Q: What chemical problem does this site on the YlxR domain-containing protein from Alphaproteobacteria pose?

A: It mixes leucine, valine and proline surfaces with charged side chains. A binder has to cover the greasy parts without burying a charge unpaired.

Q: The target is: MGAEAAPERDMDAGPADKAAAERTCALTRQPLTPDEGLRFVVAPDGSIVPDVGRRLPGRGVWLSNSCSVVAEAARKGVFQRSLKRPVTVPEDLPDLVENLLVKRVIEALSLANKAGLVTTGFTKVEITVQRGTCAFLLHASDAAEDGVSKLDRKFAAIQASSEAGSAGNSLEKPNTEQLRQLVWDCLSSAELSLAMGRSNVVHAALARGGVATRFSREAERLRRYRAPTSAHATREPGSRARSEQA

The starting minibinder is: MKTKKQKELLETIQFLLFAHGDNLTDDEKAELEAFLNAGLTDEELDKRVKKESKKAKKIWKRVKKQ

What kind of evidence do we have?

A: All structures and binding effects here come from computation, not measurement. The starting binder has no reliably predicted pose.

Q: Does L45F leave predicted binding better or worse?

A: Neither; it looks about equal. This position in the binder's third helix has no dependable placement against the target with either side chain. The start remains the parent, the design that receives the next mutations.

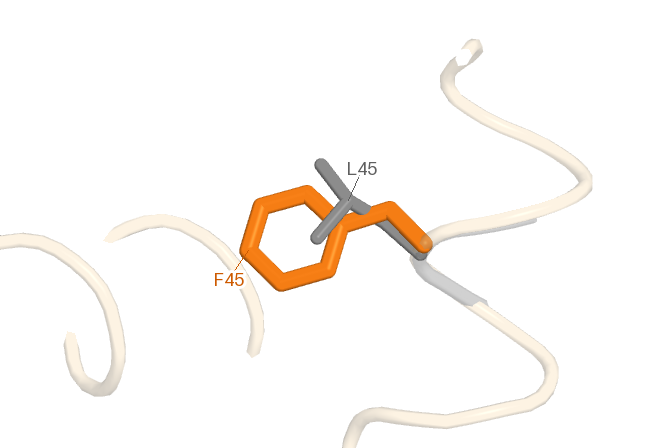
L45F, with the old binder laid onto the new pose and no target residue near enough to draw; close-ups show old side chains gray, new ones orange and target residues blue. These views use one predicted model apiece and draw its polar contacts as dashes; some don't hold up in repeat predictions, and the text doesn't count them.

Q: Is E8D+H20Y predicted to be tighter or looser than the parent?

A: Tighter, and it becomes the parent. A credible pose appears, with the binder's first helix against the target: D8 grazes target P44, and Y20 grazes target V49. Tyrosine may suit that nonpolar surface better than histidine, but neither mutation is tested alone.

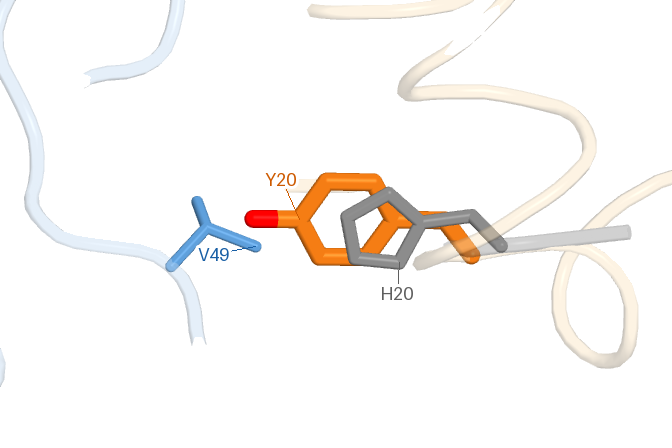
H20Y beside target V49.

Q: Is Q14M+F18Q bad news for predicted binding?

A: Yes, and the parent stays. Binder Q14 rests on target P57, and F18 on target R55 and L56; the variant has no trustworthy pose. Replacing a ring that covers leucine with a polar amide is a plausible cause, though Q14M may contribute.

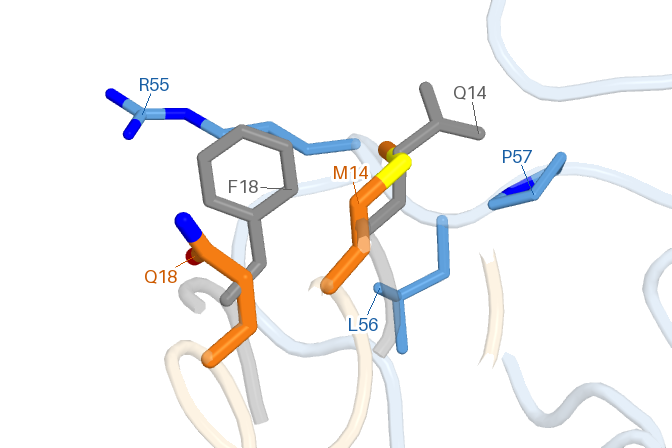
F18Q and Q14M with target R55, L56 and P57.

Q: Is the target expected to be bound less tightly after A19I?

A: Yes, less tightly, so it is dropped. Binder A19 lightly touches target V49, L56 and L100, and with isoleucine the pose becomes uncertain. The surroundings are greasy but probably leave too little room for a branched side chain.

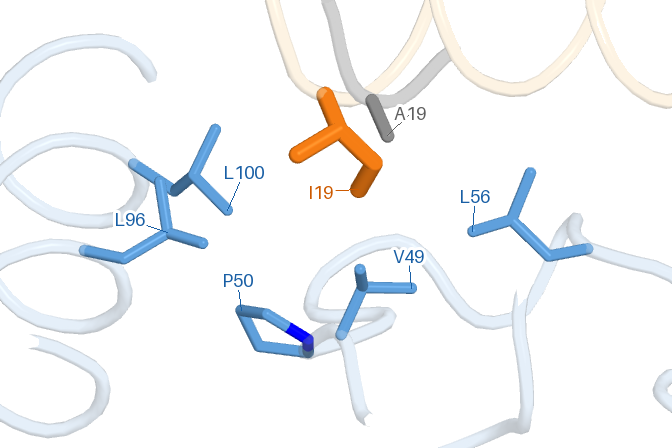
A19I with target V49, P50, L56, L96 and L100.

Q: Is predicted binding gained or reduced with F15Y?

A: Reduced, and the parent stands. Binder F15 lies against target V41, V42, A43, P44, V49, L56 and P57. With tyrosine, no convincing pose remains. Its hydroxyl may add both bulk and an unsatisfied polar group to this nonpolar patch.

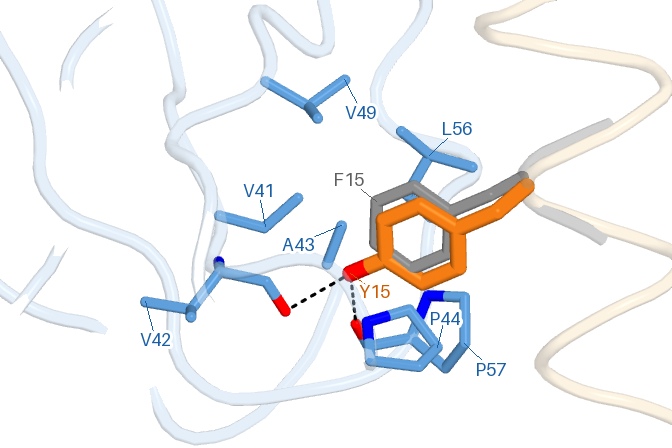
F15Y with target V41 to P44, V49, L56 and P57.

Q: Does E11T+L40Y make modelled binding better or worse?

A: Better, giving a new parent with a shifted pose. Binder E11 leans on target P57, whereas T11 reaches both P44 and P57. A short, uncharged side chain may nestle well between prolines. Binder loop position 40 makes no lasting target contact before or after, but the credit belongs to the pair.

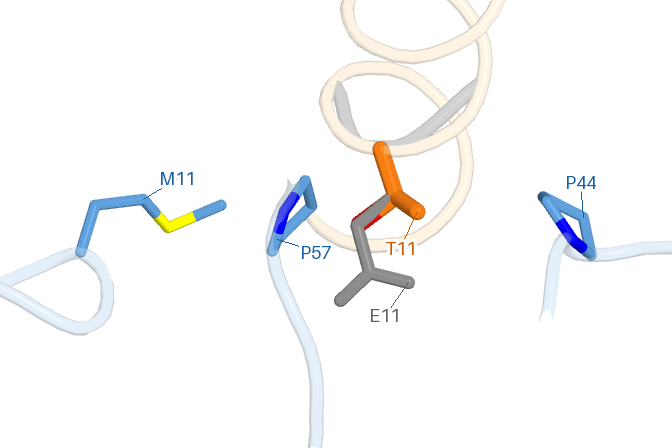
E11T with target M11, P44 and P57, the old binder laid onto the new pose.

Q: Is the F15I variant predicted to be tighter or looser?

A: Much tighter, and it takes over as parent. Of the ring's broad footprint, isoleucine keeps only target A43, V49 and L56. The pose shifts: binder D8 settles onto target P44 and Y20 onto target L96, while binder W60 leaves P44. The smaller hydrophobic side chain probably lets the whole helix seat better.

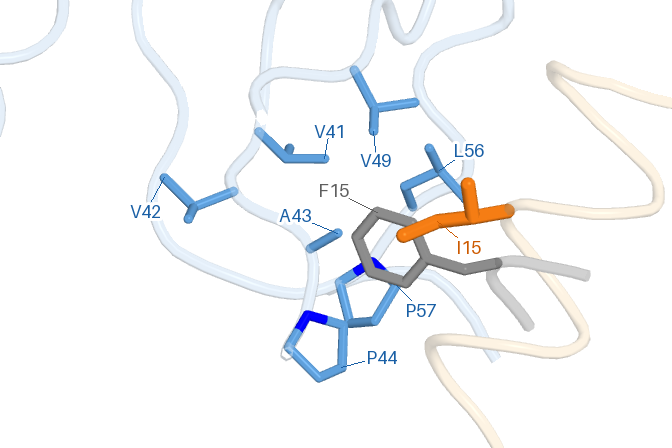
F15I with target V41 to P44, V49, L56 and P57.

Q: Is D22E bad news in the predictions?

A: Neither good nor bad, so D22 stays. It forms a salt bridge with target K103, while the longer glutamate finds no steady partner. That bridge apparently contributes little.

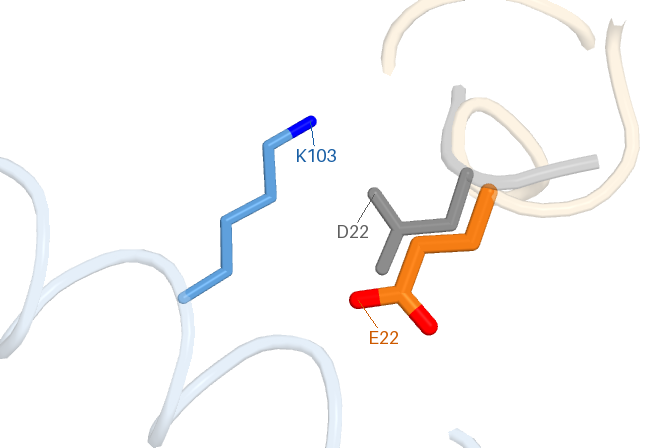
D22E with target K103.

Q: Should we expect the target to be held less tightly after A19L+L36I?

A: Yes, far less tightly, and both are discarded. Binder A19 skims target V49, P50, L96 and L100; leucine presses on V49 and L100. Position 36, in the binder's second helix, has no consistent target contact either way. Together with A19I, this suggests crowding at 19, although L36I could disturb the binder's fold.

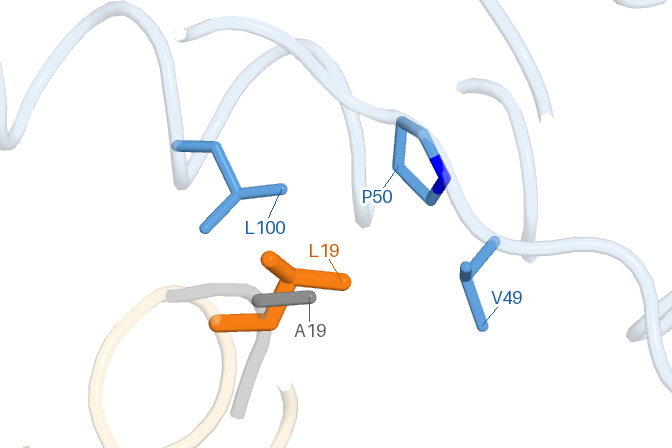
A19L with target V49, P50 and L100.

Q: Is computed binding gained or reduced with W60F?

A: Gained, and this is the new parent. In the binder's third helix, both rings lie against target A43 and D45. Tryptophan's hydrogen bond to D45 disappears, as does one from binder K64 to target S47. The smaller ring may fit more easily, but the contacts alone don't explain the gain.

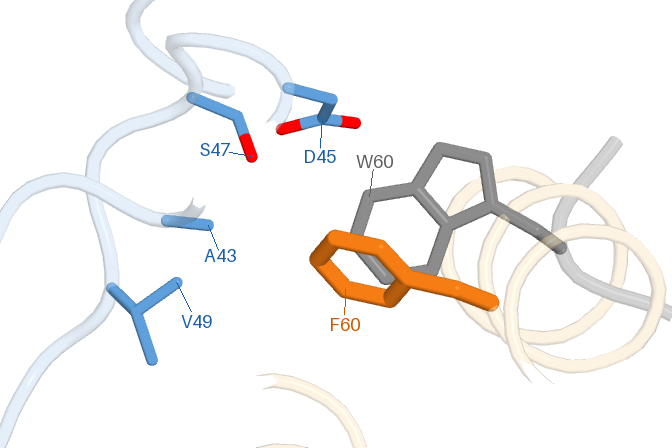
W60F with target A43, D45, S47 and V49.

Q: Does R48F leave predicted binding better or worse?

A: Neither, and the parent is kept. Neither side chain at this third-helix position holds a contact with the target. Binder Q14 moves onto target P57, without evident benefit.

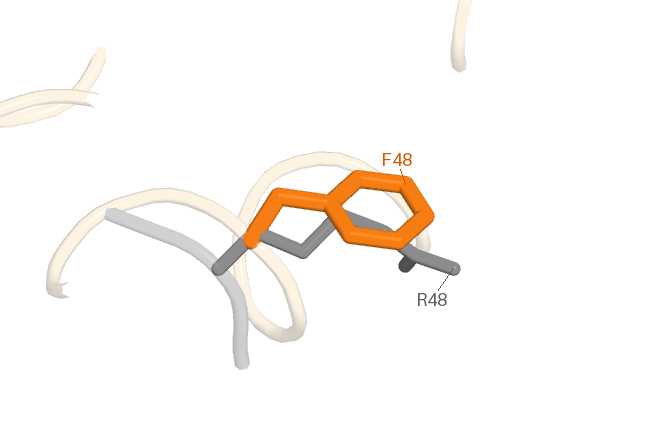
R48F, with no target residue near enough to draw.

Q: Is K64D modelled as tighter or looser?

A: Far looser, so lysine stays. Binder K64 makes a salt bridge with target D45, and with aspartate the pose is no longer reliable. The charge reversal likely turns attraction into repulsion.

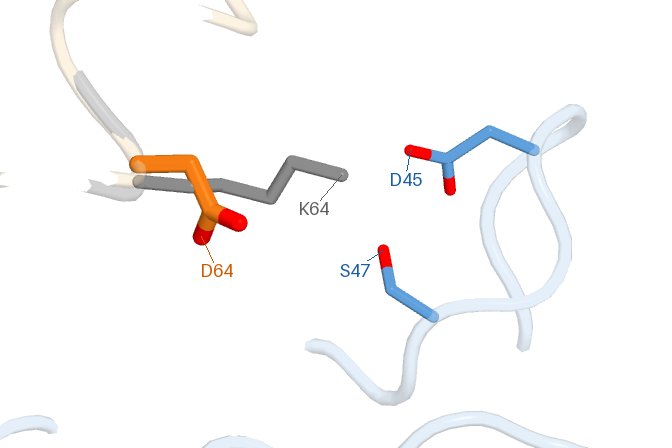
K64D with target D45 and S47, the variant laid onto the earlier design's pose.

Q: Is Q14M+I15F bad news for expected binding?

A: Yes, very bad, and it is not kept. Binder Q14 brushes target R55, L56 and P57, while methionine sits on P57. F15 regains its wide footprint on the target, but the pose shifts and binder F60 loses target A43. Given the earlier F15I result, the ring is the likelier cause, though Q14M is never isolated.

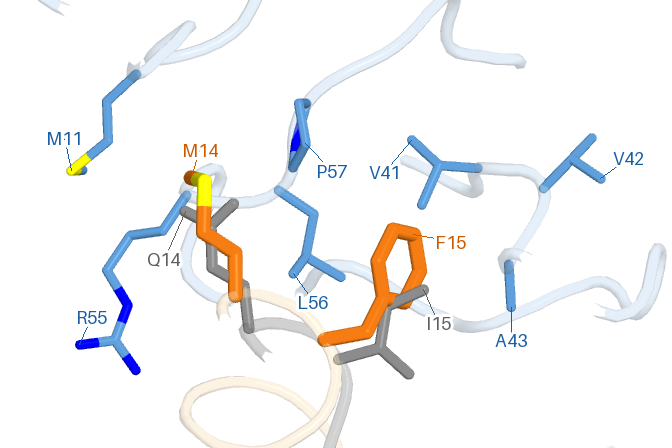
I15F and Q14M with target M11, V41 to A43 and R55 to P57.

Q: Is the target predicted to be bound less tightly after L10M+F60N?

A: No, about as tightly, and the parent is unchanged. Binder position 10 makes no stable target contact with either residue. N60 trades the ring's packing on target A43 and D45 for a hydrogen bond to D45. Binder K64 regains its hydrogen bond to target S47, while binder K29 approaches the like-charged target K103. These effects may cancel.

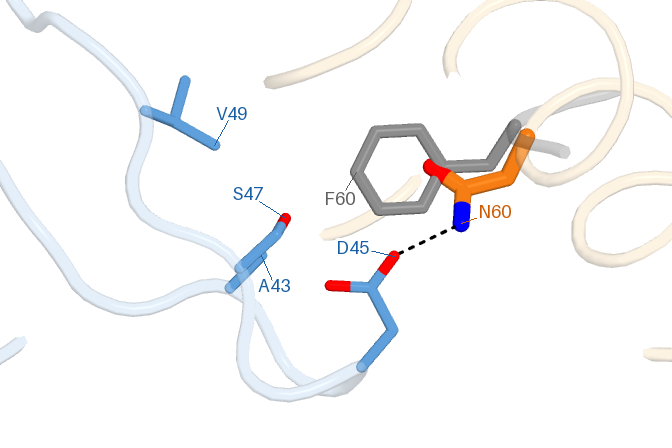
F60N with target A43, D45, S47 and V49.

Q: Is predicted binding gained or reduced with T11K?

A: Neither, so T11 stays. Lysine preserves threonine's packing on target P44 and P57 and adds hydrogen bonds to the backbone of target V42 and P57. The cost of immobilizing and desolvating a long, charged side chain may offset them.

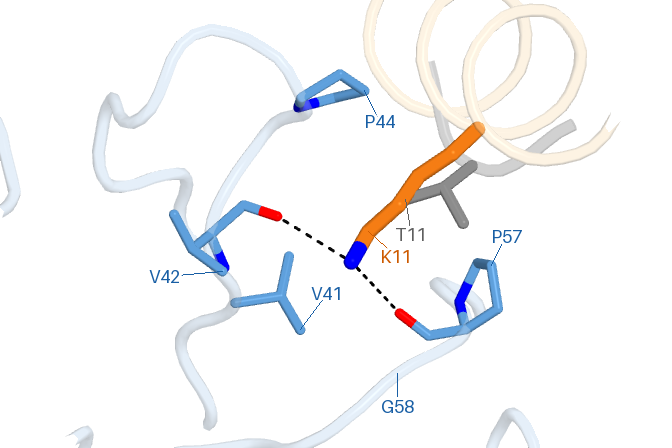
T11K with target V41, V42, P44, P57 and G58.

Q: Which design comes out best overall?

A: The one carrying E8D+E11T+F15I+H20Y+L40Y+W60F, with a confidently modelled interface and far better predicted binding than the start.

Its sequence is: MKTKKQKDLLTTIQILLFAYGDNLTDDEKAELEAFLNAGYTDEELDKRVKKESKKAKKIFKRVKKQ

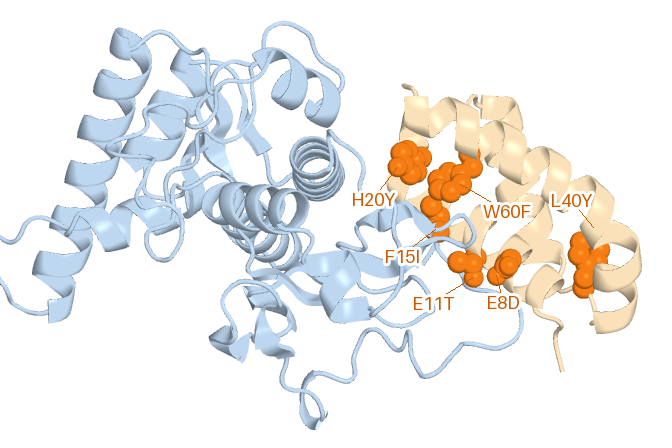
The whole final complex, with the target pale blue, the binder pale orange and side chains that differ from the start as orange spheres.

Q: What does this target want from a binder?

A: The predictions favor a helix fitted closely to the nonpolar patch. At binder position 15, isoleucine over target A43, V49 and L56 does better than an aromatic ring, and alanine is preferred at 19. Binder F18 covers target R55 and L56, and Y20 covers target L96, although their individual contributions are not isolated. Binder D8 meets target P44, and either threonine or lysine at 11 spans target P44 and P57.

From the third helix, the predictions favor binder K64 opposite target D45 and phenylalanine over tryptophan at 60, where asparagine also appears tolerated. The salt bridge from binder D22 to target K103 looks optional. Avoid rings at 15, bulk at 19 and negative charge at 64, and do not assume that more contacts mean tighter predicted binding.